Antibody Fv design against a Solirubrobacter cupin domain

The target is a cupin domain from Solirubrobacter, possibly one part of a larger protein. The binder, an antibody Fv, sits on a site made mostly of loops. All structures and binding effects here are computed rather than measured, so they may be mistaken.

Target sequence: MAALTSPSRSDSVGYGVTLTFETLGADAPLRVRPWDDTLLRVIDGVIALRFDGEERLLSPGGEAIVPAGFHHTMCAVTGEARIVMGYRRAFKGAA

Starting Fv: VH: EVQLVESGGGLVQPGGSLRLSCAASGFTISDYFMHWVRQAPGKGLEWVASIYAGDGDTYYADSVKGRFTISADTSKNTAYLQMNSLRAEDTAVYYCARGGSRRHLMLMAYWGQGTLVTVSS VL: DIQMTQSPSSLSASVGDRVTITCRASQSISNYLAWYQQKPGKAPKLLIYSASKLQSGVPSRFSGSRSGTDFTLTISSLQPEDFATYYCQQLGSEPLTFGQGTKVEIK

Structure prediction before any mutation:
């Protein structure tokens, strides 16, 4: 699990990732990144993360990695939730 | 039956704009990547842009970044390519293609028949 | 960017010939390579995906193989309907890139 170091910092240095912030509600649109792992950390609220046939609940400070090519959904179970996300290029991609 | 129909091509002067449409049927575009690929007369294939219509994730070729915008309207089951600041080298047949299923997301499994864009004075 | 160098640029062959077309990737792309056939005035058609897997409805005379960064499309016994231009495409990273194409002419 890659560490996300700062929710407010955005850079593209060689081993850093660009961080984005997202507020999640009850909607759970289907998501996928074909070539990037998605690295996420919950800042506030609780989210349900579903991928690979499983559901995980993540509380503030909880982290997860969704591998490249995996369809997933994320939604808040607490009304709203705030997360920070980063994308890391993966070479194993979808097959 | 999966079907993709491009429209919106035509003759435009340099610096002008066009919007291409790709009307999809036989599947729900929010489940797939949608691609634009172009082919200049007598030349090979060039990838232009892709979008995952479910979450709006987009990718562009360097040659079109800042000038072209790919988008999708899931309620109309249609992908779009907004082309601004057109140049003569943008002259091509523009194809729409649908991505593959899981594990083959970027694979261009189905193609439309294309729409011609001519950029000329 | 990953460049796909396709060869030959054109070839002429007789019905029944074995035809081999190659693509070389400038970097590793694992097996994330597709082959397309395009006939004049028509859209491309997917033939091979994952370097070697045959798309549904494609005749078994078509096959693909990989050795490192070298990829090969083979037509085991060329038919008159195989007159077309063939393209490889890498799918392993952005930007998606195609080879320059190989025009196959039937004698």
């Amino acid at each position: 699990m890659a560490a996300l170091t700062s929710p407010s910092r955005s850079d593209s240095v060689g081993y850093g990732v660009t961080l984005t912030f997202e507020t999640l509600g009850a909607d759970a649109p289907l998501r996928v990144r074909p070539w990037d792992d998605t690295l996420l950390r919950v800042i506030d609220g609780v989210i349900a993360l579903r991928f690979d046939g499983e559901e995980r609940l993540l509380s503030p400070g909880g982290e997860a990695i969704v591998p490249a090519g995996f369809h997933h959904t994320m939604c808040a179970v607490t009304g709203e939730a705030r997360i920070v996300m980063g994308y890391r290029r993966a070479f194993k991609g979808a097959a | 039956e999966v079907q993709l129909v491009e429209s919106g091509g035509g003759l435009v002067q340099p610096g002008g704009s066009l919007r291409l449409s790709c009307a999809a049927s036989g599947f729900t575009i929010s489940d797939y990547f949608m691609h634009w690929v172009r082919q200049a007369p007598g030349k090979g294939l060039e990838w232009v842009a892709s979008i995952y219509a479910g979450d709006g994730d987009t990718y562009y070729a360097d040659s079109v970044k800042g000038r072209f915008t790919i988008s999708a309207d899931t309620s109309k089951n249609t992908a779009y390519l907004q082309m601004n600041s057109l140049r003569a080298e943008d002259t091509a047949v523009y194809y729409c293609a649908r991505g593959g299923s899981r594990r083959h997301l970027m694979l261009m499994a189905y193609w439309g028949q294309g729409t011609l864009v001519t950029v000329s004075s | 960017d990953i460049q796909m160098t396709q060869s030959p640029s054109s070839l002429s062959a007789s019905v029944g010939d074995r035809v081999t077309i190659t693509c070389r990737a400038s970097q590793s792309i694992s097996n994330y390579l597709a082959w397309y056939q395009q006939k004049p005035g028509k859209a491309p058609k997917l033939l091979i995906y994952s370097a070697s897997k045959l798309q549904s409805g494609v005749p078994s005379r078509f096959s693909g193989s990989r050795s490192g960064t070298d990829f090969t499309l083979t037509i085991s016994s060329l038919q008159p309907e195989d007159f077309a231009t063939y393209y490889c495409q890498q799918l392993g990273s952005e930007p998606l890139t195609f080879g320059q194409g190989t025009k196959v002419e039937i004698k």

Binder residues carry H: (heavy chain) or L: (light chain), and target residues have no prefix. Numbering is sequential along each chain. The starting Fv covers the loop from Arg31 to Trp35, neighbouring Gly69 and His71, and the C-terminal tail. Each mutant is compared with the parent, meaning the best design so far.

1. The model suggests that H:Y52F leaves affinity for the target higher than before. In CDR-H2, H:Tyr52 lies against Arg31, Val32 and His71 and hydrogen-bonds to His71. Phenylalanine gives up that bond, keeps the packing and also reaches Leu30. A hydroxyl costs energy to pull out of water, and this one apparently does not repay it. This mutant becomes the parent.

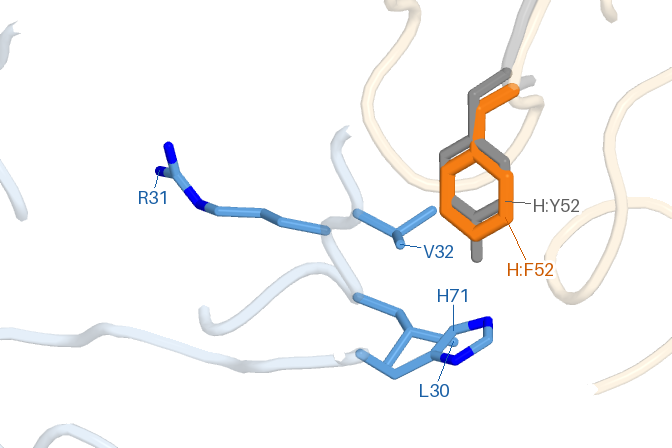
H:Y52F beside Leu30, Arg31, Val32 and His71, with the old side chain gray, the new one orange and target residues blue. Here and below, any dashes link polar atoms that lie close in one sampled model; the text follows the consensus of the predictions, so the two can differ.

2. Consequence of H:L105G: weakened predicted binding. H:Leu105 in CDR-H3 rests on Val32, Pro34, Gly69 and Ala95, while the glycine version cannot be placed reliably. Removing the side chain probably empties a nonpolar patch and loosens the loop. The leucine stays.

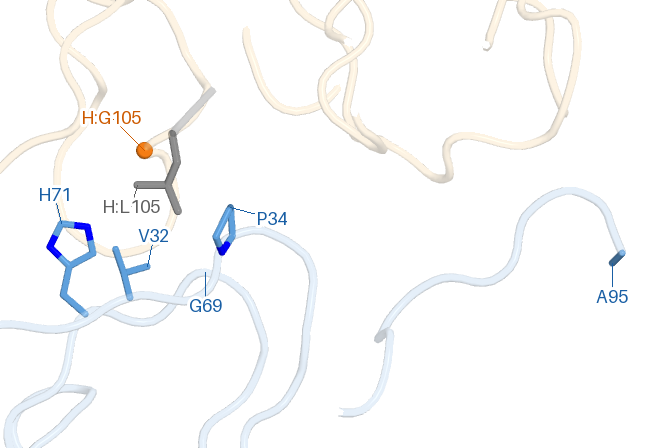
H:L105G with Val32, Pro34, Gly69, His71 and Ala95.

3. Introduced into the binder, H:R103K gives a predicted affinity that is roughly conserved. H:Arg103 in CDR-H3 only grazes Ala95, and lysine finds no lasting partner. Exchanging positive side chains at the fringe seems to matter little, and the parent is kept.

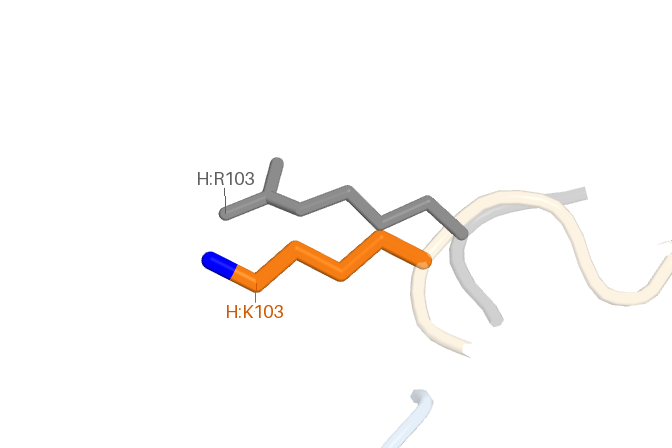
H:R103K, with no target residue near enough to draw.

4. The model suggests that L:E94Y lowers affinity. L:Glu94 in CDR-L3 lies against Trp35 and, in this parent, forms a salt bridge with Arg89. Tyrosine retains only the Trp35 contact. The lost charge pair, the added bulk or both could be responsible. The swap is dropped.

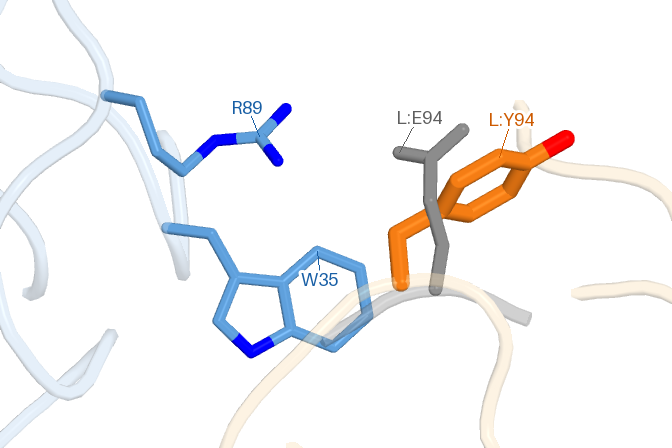
L:E94Y with Trp35 and Arg89.

5. Consequence of H:F33L, H:D57E and H:R103K together: greatly weakened predicted binding. In the parent, H:Phe33 in CDR-H1 covers Pro34, H:Asp57 in CDR-H2 salt-bridges to Arg33, and H:Arg103 brushes Ala95. The mutant has no dependable binding geometry. Since H:R103K alone is neutral, suspicion falls on losing the flat ring over the proline or lengthening the acid, but these cannot be separated. None is kept.

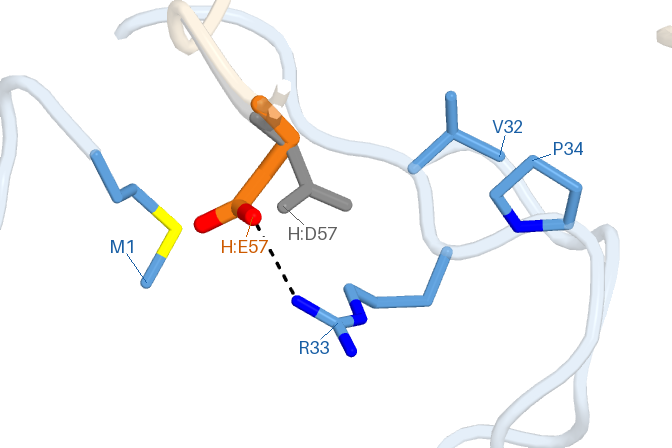
H:D57E with Met1, Val32, Arg33 and Pro34.

6. Introduced into the binder, H:Y59S gives a predicted affinity that is severely compromised. H:Tyr59 in CDR-H2 lies across Pro34 and Trp35, and with serine the complex no longer settles into a clear arrangement. Aromatic rings pack well against proline and tryptophan, and serine is presumably far too small to replace that surface. The tyrosine stays.

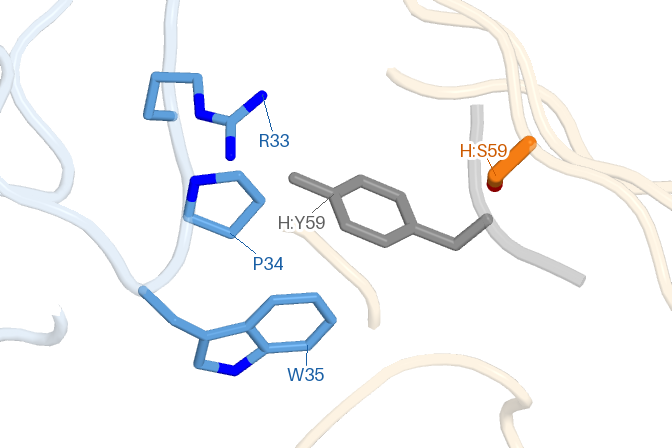
H:Y59S with Arg33, Pro34 and Trp35.

7. The model suggests that H:D55E with L:E94R leaves affinity far lower. H:Asp55 in CDR-H2 touches Arg31 and hydrogen-bonds to the Val32 backbone, while L:Glu94 meets Trp35 and Arg89. The mutant's placement is too uncertain to read contacts from. A longer acid may miss the backbone, and arginine may repel Arg89, but neither swap is isolated here. Both are discarded.

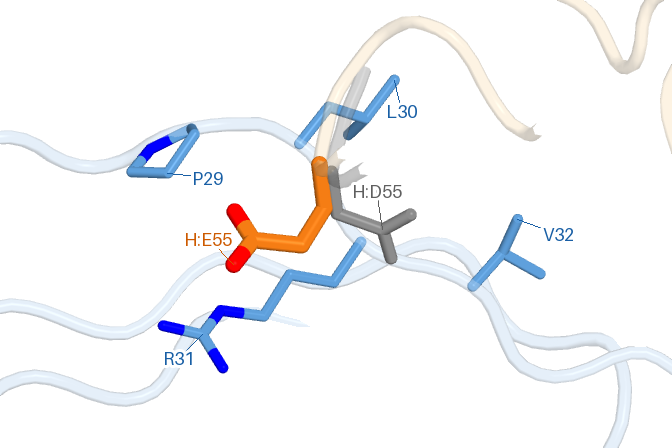
H:D55E with Pro29, Leu30, Arg31 and Val32.

8. Consequence of L:Y32Q with L:G92R: strengthened predicted binding. In CDR-L1, L:Tyr32 lies on Ala94 and Ala95 and hydrogen-bonds to the Lys92 and Ala94 backbone, whereas glutamine bonds to the Gly93 backbone. In CDR-L3, L:Arg92 keeps the glycine's main-chain bond to Trp35 and adds bonds to the backbone of Ala90 and Phe91. Elsewhere, H:Phe52 loses touch with His71.

Arginine's reach and hydrogen-bond donors suit exposed carbonyls, and the slimmer glutamine may make room for it, so the credit belongs to the pair. Both carry forward.

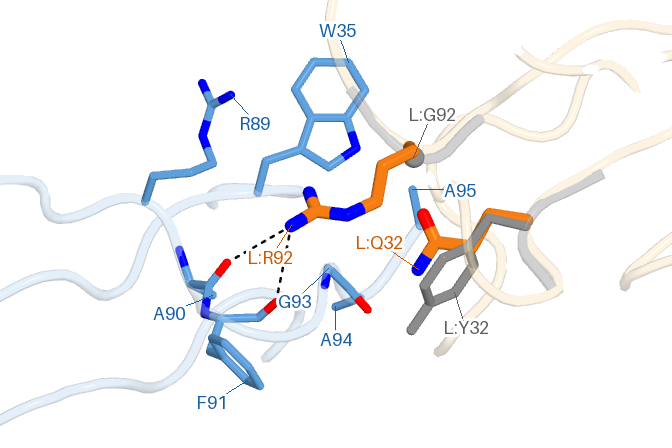
L:Y32Q and L:G92R with Trp35, Ala90, Phe91, Gly93, Ala94 and Ala95.

9. Introduced into the binder, H:D55E and H:L105W give a predicted affinity that is compromised. H:Glu55 trades the aspartate's Val32 bond for a main-chain bond with Leu30 and a salt bridge with Arg31, but comes close to the like-charged Glu22. H:Trp105 keeps Val32 and Gly69, adds His71 and a Gly69 backbone bond, and loses Pro34. H:Phe33 gains Val32 and L:Arg92 packs on Phe91, while H:Asp57 stops packing on Arg33.

Repulsion or an oversized ring may outweigh the new contacts, and the parent stands.

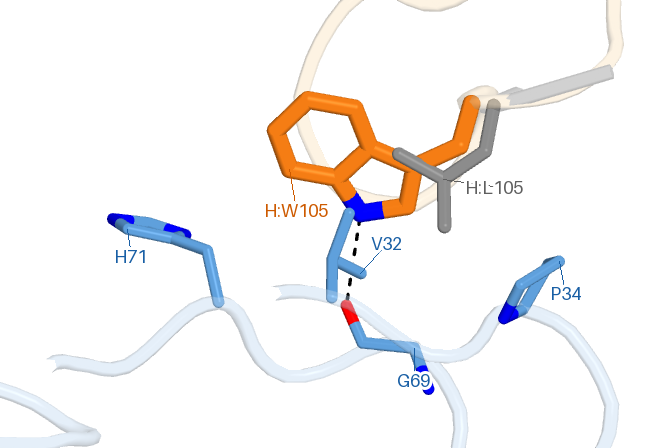
H:L105W with Val32, Pro34, Gly69 and His71.

10. The model suggests that L:S93D leaves affinity about where it was. L:Ser93 in CDR-L3 just skims Trp35 and Arg89, and aspartate forms a salt bridge with Arg89. The Fv also shifts on the target, with L:Arg92 now packing against Phe91 instead of bonding to its backbone. The gains and losses may cancel. The swap is not adopted.

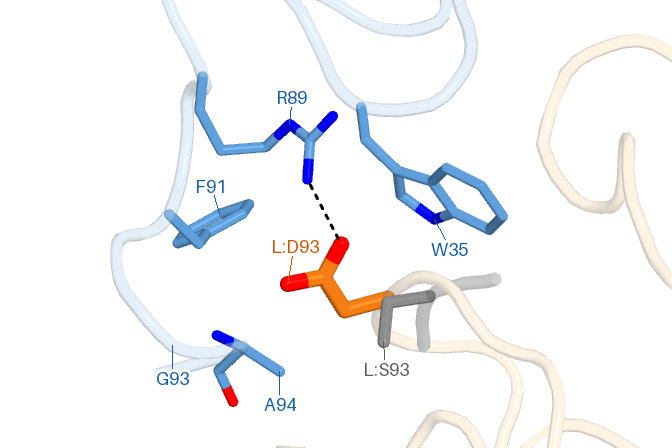
L:S93D with Trp35, Arg89, Phe91, Gly93 and Ala94.

11. Consequence of H:F33Y, H:R102D and H:L105V together: strengthened predicted binding. H:Tyr33 keeps a ring on Pro34 and adds Val32. In CDR-H3, H:Arg102 hardly reaches His71, but aspartate hydrogen-bonds to its side chain and backbone and packs on Phe70, despite the like-charged Asp52 nearby. H:Val105 holds the leucine's contacts with Val32, Pro34 and Gly69 and adds His71.

Around them, H:Phe52 regains His71, and the main chains of H:Asp31 and H:Arg103 bond to His71 and Gly69 respectively. H:Asp55 and H:Asp57 lose their packing on Arg31 and Arg33. Shorter side chains plausibly let CDR-H3 sit closer, though no single swap can be credited. All three enter the parent.

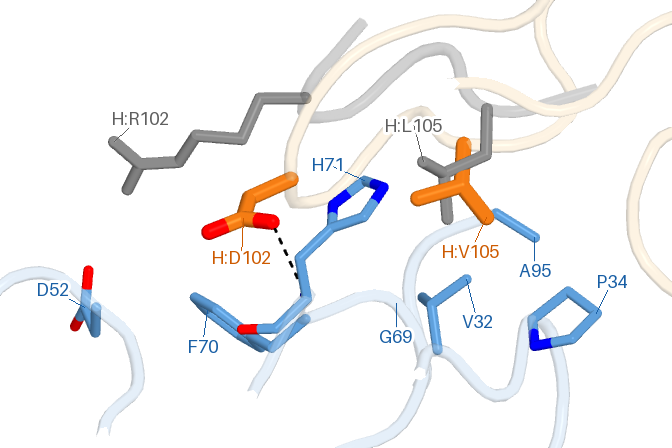
H:L105V and H:R102D with Val32, Pro34, Asp52, Gly69, Phe70 and His71.

12. Introduced into the binder, H:R103M, H:M106P and L:L96Y give a predicted affinity that is badly compromised. H:Arg103 now lies on Phe70 as well as bonding to Gly69. H:Met106 in CDR-H3 covers Pro34, Trp35 and Ala95, and L:Leu96 in CDR-L3 also meets Trp35. No trustworthy complex emerges for the mutant. Proline could distort CDR-H3 and tyrosine could crowd Trp35, but the cause is unresolved. The parent is retained.

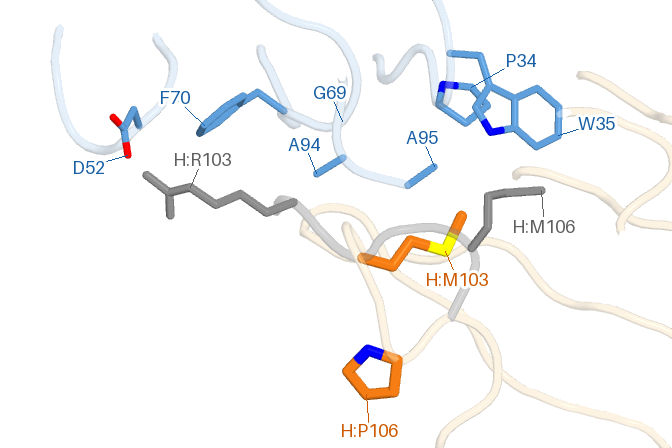
H:R103M and H:M106P, laid onto the parent's pose, with Pro34, Trp35, Gly69, Phe70 and Ala95.

13. The model suggests that H:G54S raises affinity. H:Gly54 in CDR-H2 makes only glancing contact with Leu30. Serine packs against that residue and hydrogen-bonds to its backbone. A small polar side chain seems to fill the gap without crowding it, and the swap carries forward.

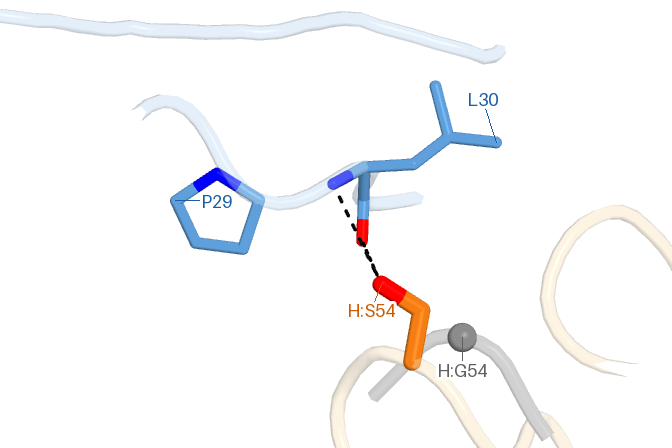
H:G54S with Pro29 and Leu30.

14. Consequence of L:S93D in this newer parent: essentially preserved predicted binding. The serine only grazes Trp35, and aspartate again pairs with Arg89. Two neutral results suggest that this bridge merely offsets the cost of taking the charges out of water. The serine stays.

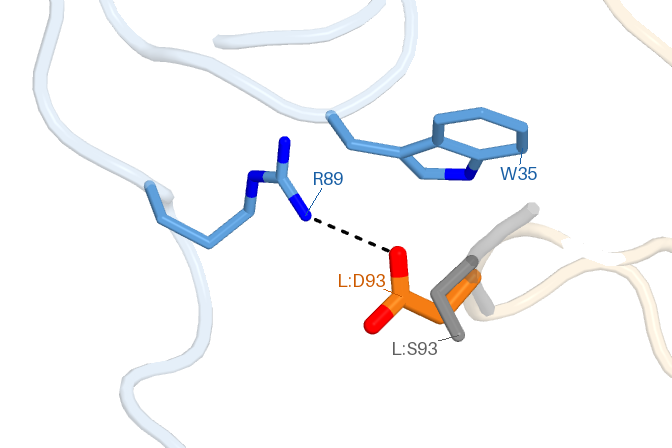
L:S93D with Trp35 and Arg89.

15. Introduced into the binder, H:T28S and L:E94P give a predicted affinity that is about conserved. Neither threonine nor serine at H:28 in CDR-H1 engages the target steadily. L:Glu94 shows no Arg89 bridge in this parent and simply rests on Trp35, as does proline. A compact nonpolar ring appears adequate for that job. The parent is unchanged.

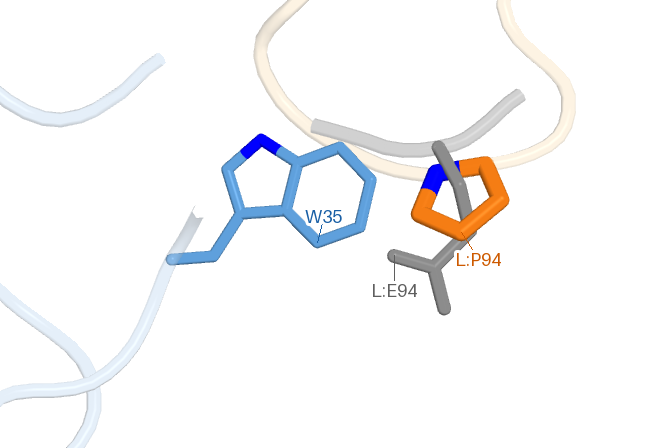
L:E94P with Trp35.

16. The model suggests that L:E94R on its own leaves affinity lower than before. Arginine keeps the glutamate's contact with Trp35 but puts positive charge near Arg89, where repulsion is likely. Size may matter too, since both large replacements, tyrosine and arginine, lose ground while proline is tolerated. The glutamate stays.

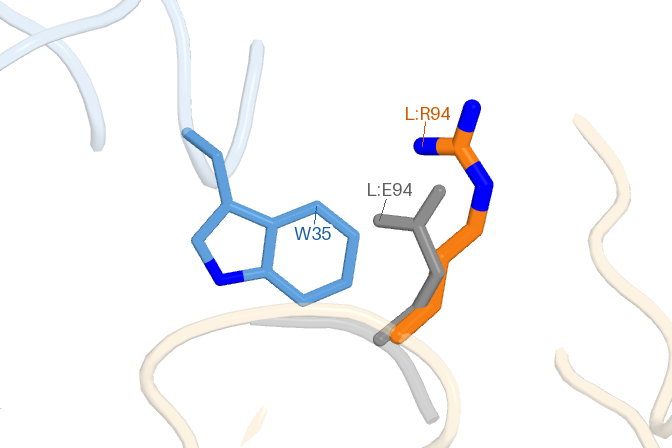
L:E94R with Trp35.

The best design overall is mutant 13, which carries H:F33Y, H:Y52F, H:G54S, H:R102D, H:L105V, L:Y32Q and L:G92R. It is predicted to bind far better than the starting Fv, and its interface is modelled with confidence.

Final Fv: VH: EVQLVESGGGLVQPGGSLRLSCAASGFTISDYYMHWVRQAPGKGLEWVASIFASDGDTYYADSVKGRFTISADTSKNTAYLQMNSLRAEDTAVYYCARGGSDRHVMLMAYWGQGTLVTVSS VL: DIQMTQSPSSLSASVGDRVTITCRASQSISNQLAWYQQKPGKAPKLLIYSASKLQSGVPSRFSGSRSGTDFTLTISSLQPEDFATYYCQQLRSEPLTFGQGTKVEIK

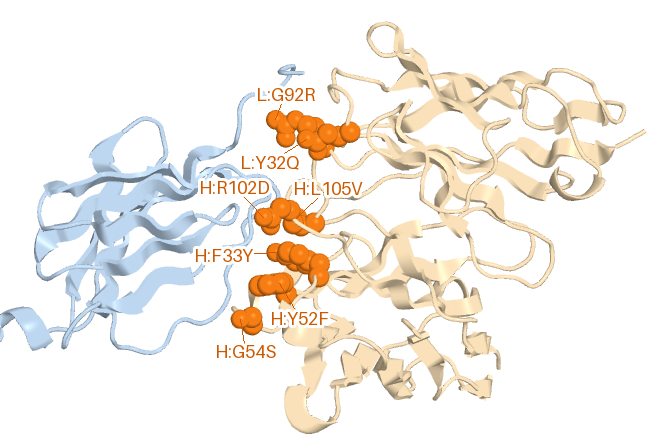
The whole final complex, with the target pale blue, the binder pale orange and side chains that differ from the start as orange spheres.

For this target, the predictions favor close, largely nonpolar cover over Val32, Pro34 and Trp35. That means aromatic rings at H:33 and H:59, a compact branched side chain at H:105, and keeping H:Met106 and L:Leu96. Beside Leu30 and His71, they favor phenylalanine over tyrosine at H:52. The clearest single-swap evidence for this packing is at H:52, H:59 and H:105.

Around that core, they favor hydrogen bonds to the target's backbone: serine at H:54 for Leu30, aspartate at H:102 for His71, and arginine at L:92 for Ala90, accompanied by glutamine at L:32. Of these, only the serine is tested alone. Aspartate at H:57 keeps its salt bridge with Arg33, whereas a new bridge from L:93 to Arg89 brings no predicted gain.

The predictions disfavor stripping the side chain from H:59 or H:105 and putting bulk or positive charge at L:94. More tentatively, because these appear only in combinations, they argue against longer acids at H:55 and H:57, leucine at H:33, tryptophan at H:105, and disturbing H:Met106 and L:Leu96 around Trp35.